# Side-chain chemistry of a minibinder against a *Pseudomonas putida* AraC/XylS-type domain

A surface that mixes charged and nonpolar groups poses a problem of balance: covering nonpolar side chains is favourable, but taking water away from a charge is costly unless a partner replaces it. The site studied here, on an HTH araC/xylS-type domain-containing protein from *Pseudomonas putida*, placed leucines and a loop tyrosine among arginines, aspartates and serines.

Target sequence: MSLSLQGRLSRSRERLVKRLILDRLASGIEVQALADACYLSRSHFSRAFKRSTGVAPQLWIQQQRIVRARKLLRGSDLSLSQIALECGFCDQAHFCRSFARAVGDTPLGWRAGS

Starting 85-residue minibinder: SEFAALKEEPTATFRRNIAHFKELMEQRKAAGMDPAEADRRFEEFQQEVFEVFKEQQQENAAALGEEEDDEEDELLFAQIKAENQ

The two are predicted to dock like this:
Amino acid sequence: MSLSLQGRLSRSRERLVKRLILDRLASGIEVQALADACYLSRSHFSRAFKRSTGVAPQLWIQQQRIVRARKLLRGSDLSLSQIALECGFCDQAHFCRSFARAVGDTPLGWRAGS
Amino acid sequence: SEFAALKEEPTATFRRNIAHFKELMEQRKAAGMDPAEADRRFEEFQQEVFEVFKEQQQENAAALGEEEDDEEDELLFAQIKAENQ
Repeated sequence: MSLSLQGRLSRSRERLVKRLILDRLASGIEVQALADACYLSRSHFSRAFKRSTGVAPQLWIQQQRIVRARKLLRGSDLSLSQIALECGFCDQAHFCRSFARAVGDTPLGWRAGS
Repeated sequence: SEFAALKEEPTATFRRNIAHFKELMEQRKAAGMDPAEADRRFEEFQQEVFEVFKEQQQENAAALGEEEDDEEDELLFAQIKAENQ
């Protein structure tokens, strides 16, 4: 009998890898390291993660960087360069381009619209 | 036994994950994180890693027709926590 949930990460594995991603968002974490923490091959991990969350690990990481940036833009007085570093973007220009692409507004526009 | 040998890789991975996160929390304390918050997050992380370790050991035991010993796992966890205090 085949179930639609077959091939997902276990609840405990999903919780652990999400914590690893969020705790290392600024410094970065490799997908291989996430797979290793779950005792899975990289390919198995990537498929299971996508089934569990709806997206591949790299895209999920990118989405979390934008989520954190939106919170910092409205919840702090940090400069754009400080936010870029806190979220794991390589520099302010990369942050601004990625943010605009993901959100549809510039970081300063987003902050002002709070 | 074969089960004992199969347990070595997950145990080594378990130790490595905890040691690495301990190092991360020490780096954050040095960068200004509240030490009590860092310790709380490390404790939570240790528990989460232990849960995944137990799942893997249960899968390994099942593969060999054996049963995982929960008390042995808890003793290992206590030892690893002491190693990282």

All structures and outcomes below were computed rather than measured, and remain plausible but unverified predictions. Each design was made from, and compared with, the best one so far, called the template. Target residues are labelled as such; all others belong to the binder.

## 1. P10L, F14L, E51Q and V52W

In helix 1, P10 lay against target Y39 and made a backbone hydrogen bond to it, while F14 grazed the same residue. In helix 2, E51 brushed target S12, and V52 sat among target S12, R13, L16 and Y39. This variant's predicted binding fell far short of the template's, and the starting design was kept. No reliable pose emerged. Tryptophan may have been too large for the valine's niche, although its effect was not isolated.

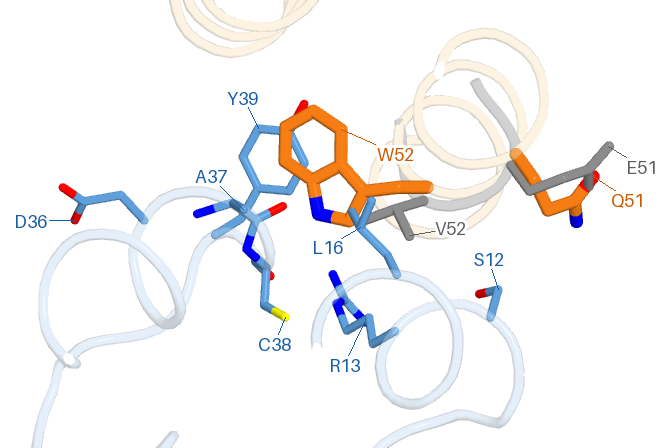
V52W and E51Q overlaid on the template's pose, with old side chains gray, new ones orange and target residues, including S12, R13, L16 and Y39, blue. The close-ups each come from a single predicted structure, whose polar contacts are dashed; some don't hold up in repeat predictions, and the text doesn't count them.

## 2. F14Q and E55K

F14 made only glancing contact with target Y39, whereas E55 hydrogen-bonded to target S10 and S12 and formed a salt bridge with target R13. The pair likely made a far poorer binder and was discarded. The complex could not be modelled with confidence. Lysine facing an arginine would plausibly turn attraction into repulsion, though F14Q may also have contributed.

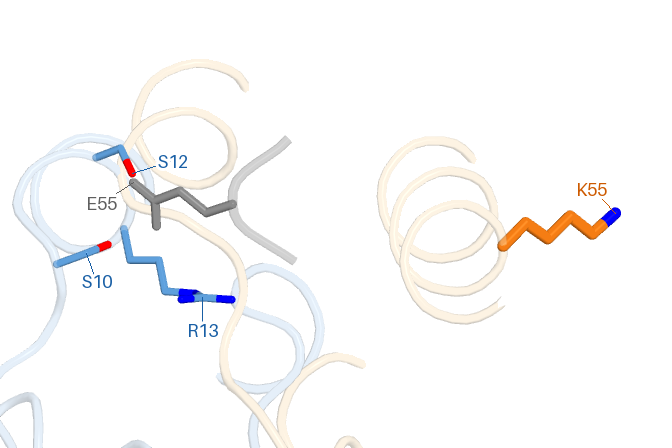
E55K overlaid on the template's pose beside target S10, S12 and R13.

## 3. E48L

E48, in helix 2, rested against target R15 and R19 and formed a salt bridge with the latter. In silico, E48L looked like an upgrade, and the design became the template. Leucine contacted target R15 and L16, while F45 lost contact with target R19. Nonpolar packing beside the target's leucine was apparently worth more than the salt bridge, perhaps because water competes for surface charges.

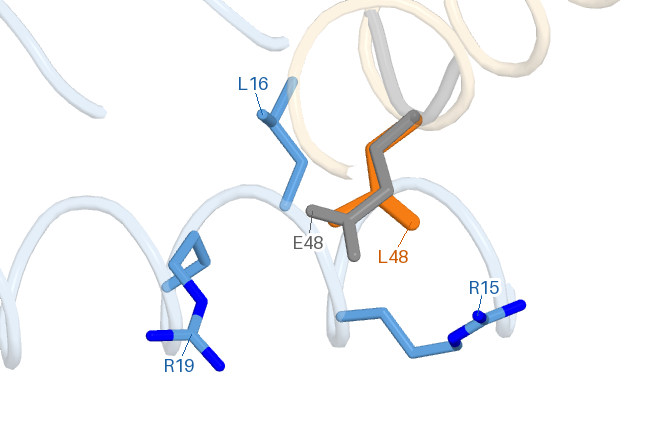
E48L with target R15, L16 and R19.

## 4. F21Y, R28M, E55L and Q56M

F21 touched target D23, and R28 hydrogen-bonded to that residue's backbone. E55 engaged target S10, S12 and R13, while Q56 hydrogen-bonded to target R13 and lay against target Y39. Under these substitutions the interface was expected to become far weaker, so none was retained. No credible pose was obtained. Three polar side chains had been removed together; their lost bonds were a possible cause, and the loss of E55 was shared with design 2.

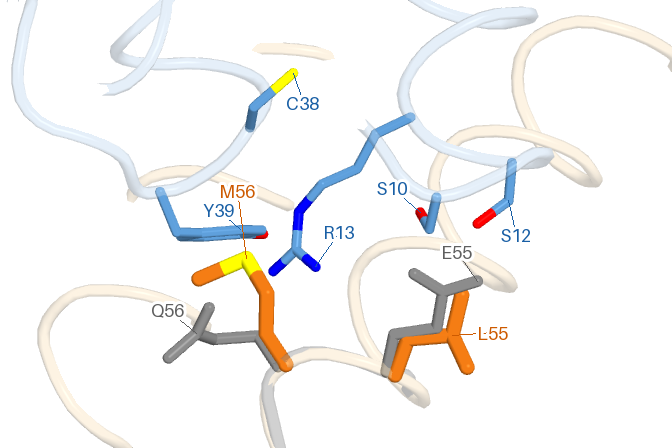
E55L and Q56M overlaid on the template's pose near target S10, S12, R13 and Y39.

## 5. T13F, H20W, R28K and Q56I

T13 and Q56 both touched target Y39, and hydrogen bonds linked H20 to target R24, R28 to the backbone of target D23, and Q56 to target R13. With the substitutions in place, computed binding stayed about level, and the template stood.

F13 covered target A37 and Y39, and W20 reached target L20, I29 and A33. K28 kept the backbone bond, whereas I56 kept only the contact with target Y39. Elsewhere in the binder, E8, R16 and N17 gained hydrogen bonds while P10 and F21 lost contacts. Gains and losses may have cancelled.

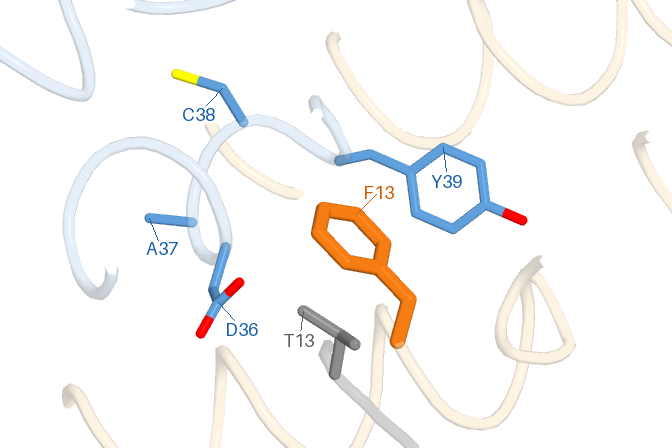
T13F with target D36, A37, C38 and Y39.

## 6. F21A, L48Y, F53V and Q56P

F21 contacted target D23, L48 lay on target R15 and L16, F53 skimmed target Y39, and Q56 engaged target R13 and Y39. Upon substitution, the complex was predicted to form far less readily, and the design was dropped. Its pose was too uncertain to interpret. Proline could have disrupted helix 2, or tyrosine could have crowded position 48.

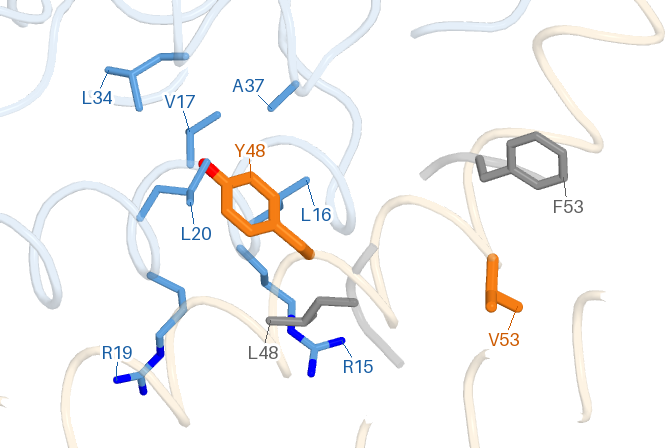
L48Y and F53V overlaid on the template's pose near target R15, L16, R19 and L20.

## 7. P10A and N17F

P10 met target Y39 through packing and a backbone hydrogen bond, while N17, further along helix 1, scarcely reached target A37. The variant outperformed the template in predicted binding and replaced it. Alanine preserved both of the proline's interactions, and F17 spread across target L20, D36 and A37. This added packing was the more evident explanation, although neither substitution was tested alone.

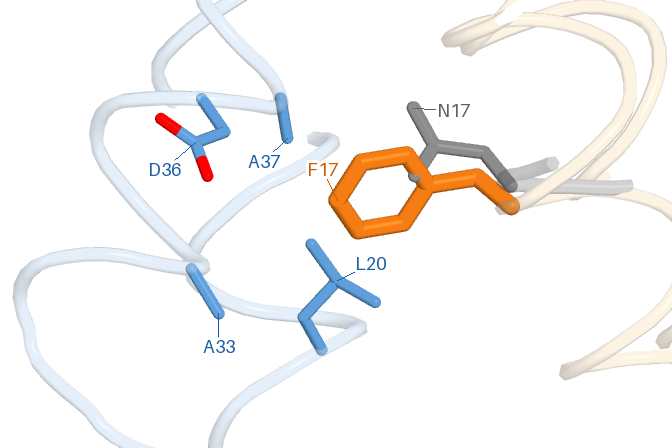
N17F with target L20, A33, D36 and A37.

## 8. R16Q, F17V, L48Q and E55R

R16 lay at the fringe of target D36, F17 covered target L20, D36 and A37, L48 contacted target R15 and L16, and E55 bonded to target S10, S12 and R13. The result was likely a much poorer binder and was not carried forward. No dependable pose was found. Reduced nonpolar surface at positions 17 and 48, and a positive charge facing target R13, could each have contributed.

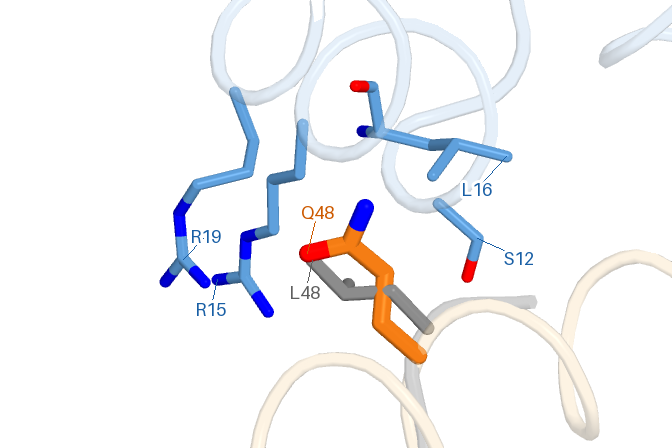
L48Q overlaid on the template's pose beside target S12, R15, L16 and R19.

## 9. A10K, L24E, E44Q and E55D

A10 engaged target Y39, L24 touched target D23, E44 paired with target R19, and E55 bonded to target S10, S12 and R13. In silico the changes looked roughly neutral, leaving the template in place.

K10 kept its packing but lost the backbone bond. E24 formed a salt bridge with target R24 while approaching the like charge of target D23. Q44 hydrogen-bonded to target R19, and the shorter D55 only to target S12. Contacts also shifted at F17, F21, R28 and F45, so compensation was possible. Keeping an acid at position 55 may have limited the cost.

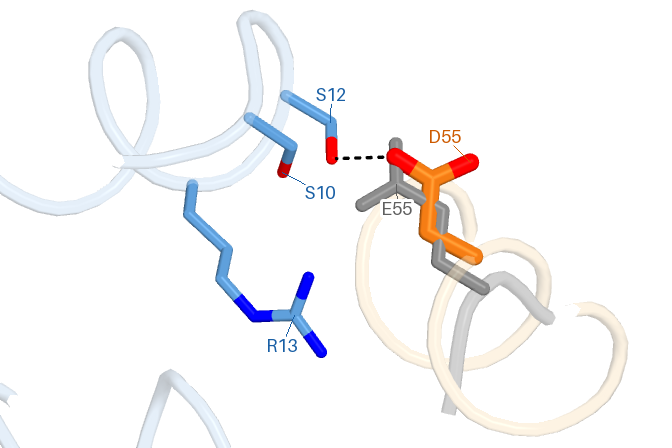
E55D with target S10, S12 and R13.

## 10. Q56K

Q56 hydrogen-bonded to target R13 and leaned on target Y39. Under Q56K the modelled interface became neither clearly stronger nor weaker, and the template was unchanged. Lysine lost the hydrogen bond but still lay against the tyrosine, while V52 gained contact with target C38. The bond therefore appeared dispensable.

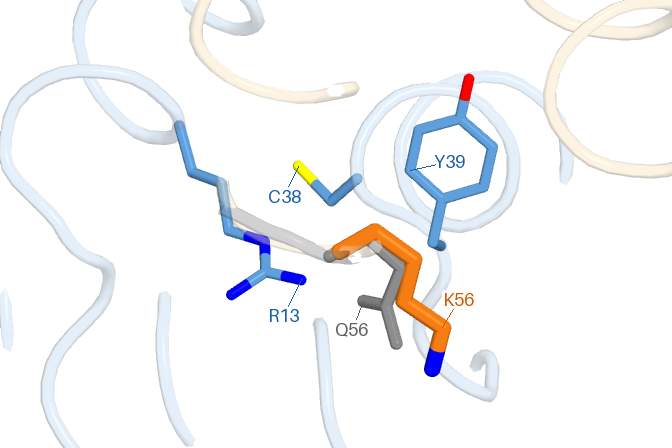
Q56K with target R13, C38 and Y39.

## 11. E44K and Q56A

E44 formed a salt bridge with target R19, and Q56 contacted target R13 and Y39. With both replaced, predicted binding held roughly steady, and neither substitution was adopted. K44 had no persistent partner, while A56 still touched target Y39. New packing joined L48, V52 and F53 to target S12, C38 and Y39, respectively. Either the salt bridge contributed little or this packing offset its loss.

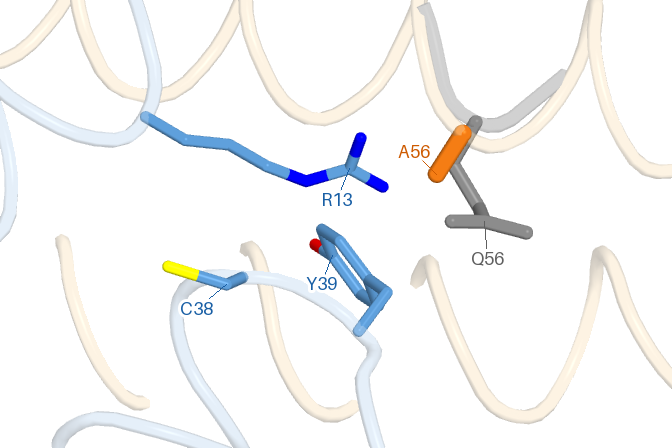
Q56A with target R13, C38 and Y39.

## 12. F17Y and L48E

F17 lay over target L20, D36 and A37, and L48 over target R15 and L16. Upon these substitutions, the complex was expected to form less readily, and the template was retained. Y17 hydrogen-bonded to the backbone of target A33 but left target L20. E48 recovered its salt bridge with target R19 but left target L16. Both traded a leucine contact for a polar bond, and design 3 suggested that the return to glutamate explained at least part of the decline.

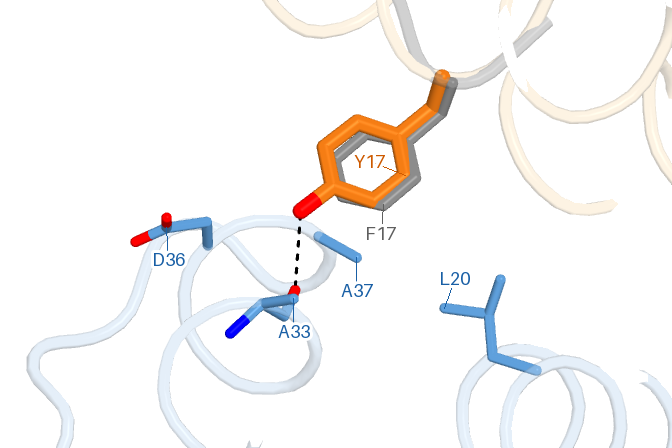
F17Y with target L20, A33, D36 and A37.

## 13. F21A, F45V, V49I and Q56K

F21 touched target D23, F45 covered target L16 and L20, V49 met target L16, and Q56 engaged target R13 and Y39. This variant's computed binding surpassed the template's, and all four substitutions were carried forward.

A21 only grazed target R24, V45 contacted target R19, I49 stayed on target L16, and K56 on target Y39. R16 gained a salt bridge with target D36 and V52 reached target C38, while R28 lost its bond to the backbone of target D23. Removing two bulky rings may have let the helices settle differently, with isoleucine supplying extra nonpolar surface. Q56K alone had been neutral, but the other contributions could not be separated.

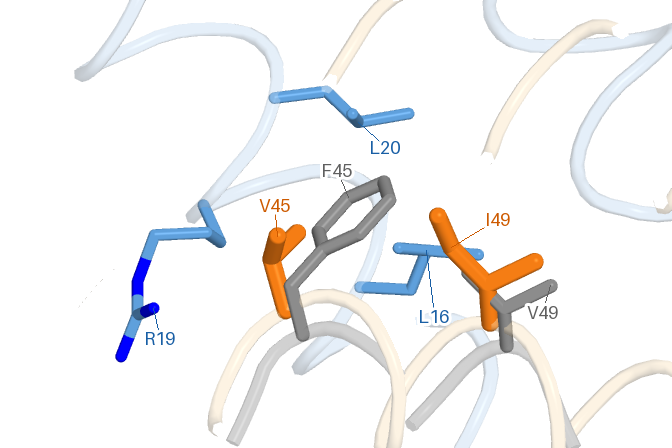
F45V and V49I with target L16, R19 and L20.

## 14. A10N

A10 rested against target Y39 and made a backbone hydrogen bond to it. With A10N the binder was likely on par with the template, which was kept. Asparagine retained the packing without the bond, and K56 came near the like charge of target R13. Position 10 apparently tolerated a small polar side chain.

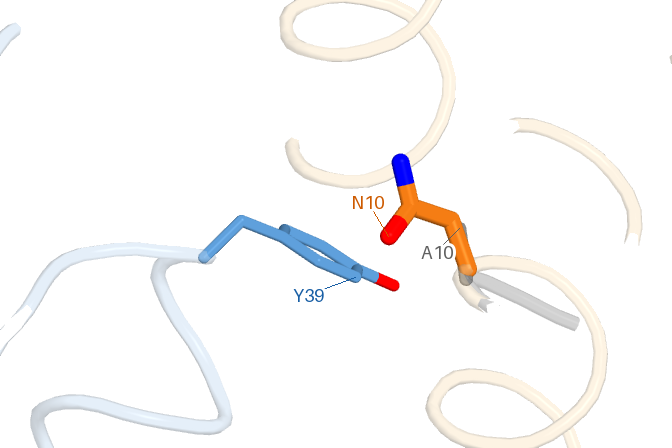
A10N with target Y39.

## 15. F17Y and E59H

F17 covered target L20, D36 and A37, and E59, in helix 2, formed a salt bridge with target R13. In silico the pair made little difference and was not adopted. Y17 touched target A37 and bonded to the backbone of target A33, H59 found no stable partner, and R16 lost its salt bridge with target D36. The contacts did not explain why these losses cost so little, but the result again pointed towards L48E as the liability in design 12.

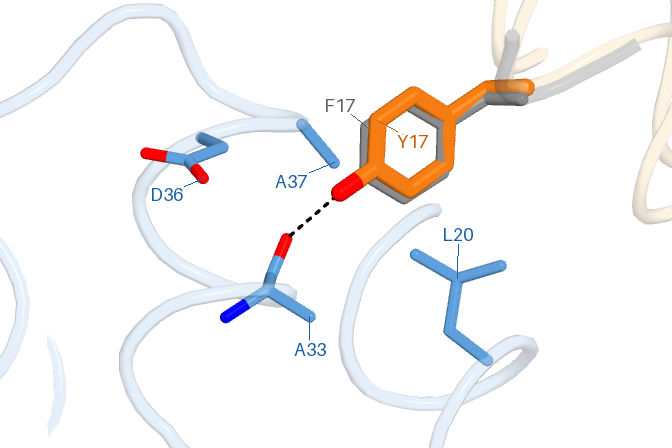
F17Y beside target L20, A33, D36 and A37.

## 16. A10I, E44Y, V52F and E59D

A10 engaged target Y39, E44 and E59 paired with target R19 and R13 respectively, and V52 was surrounded by target S12, R13, L16, C38 and Y39. The substitutions were predicted to weaken the interface greatly, and the template stood. No trustworthy pose resulted. Because positions 10, 44 and 59 had tolerated other changes, crowding by an aromatic ring at position 52 was the leading, though unisolated, explanation, as in design 1.

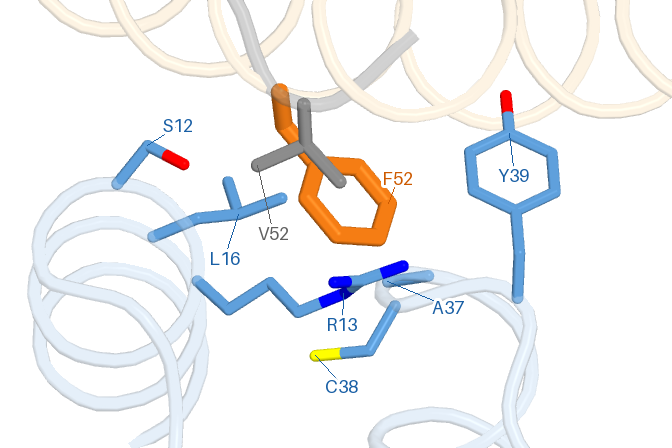
V52F overlaid on the template's pose among target S12, R13, L16, C38 and Y39.

## The final design and the preferences of the site

Design 13 was the best overall, with a confidently modelled interface and far better predicted binding than the starting design. It carried P10A, N17F, F21A, F45V, E48L, V49I and Q56K.

Final sequence: SEFAALKEEATATFRRFIAHAKELMEQRKAAGMDPAEADRRFEEVQQLIFEVFKEKQQENAAALGEEEDDEEDELLFAQIKAENQ

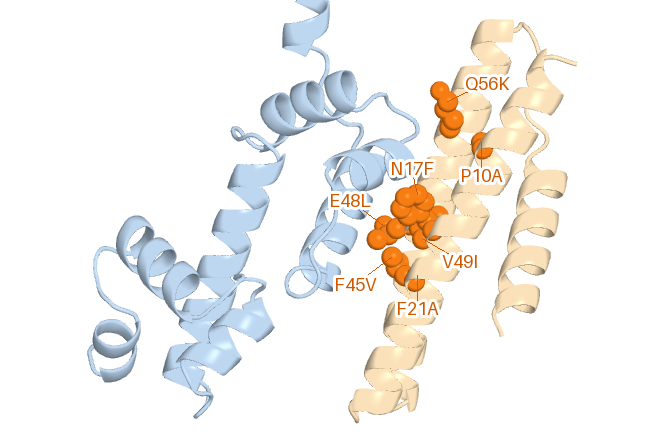
The final complex, with the target pale blue, the binder pale orange and side chains that differ from the start shown as orange spheres.

The predictions favoured an aliphatic core on helix 2, with L48, I49 and V52 gathered around target L16. Leucine at position 48 had the clearest support, having improved predicted binding on its own. On helix 1 they favoured an aromatic ring at position 17 over target A37, with phenylalanine also reaching target L20. Large rings were unnecessary at positions 21 and 45, and A10, T13 and K56 flanked target Y39.

Among the polar contacts, the predictions favoured an acid at position 55, where glutamate engaged target S10, S12 and R13. The bonds made by positions 44, 56 and 59 appeared more negotiable. The changes to avoid were polar residues at position 48, aromatic bulk at 52, a basic or nonpolar residue at 55, and proline within helix 2, although, apart from glutamate at 48, each was seen only alongside other substitutions.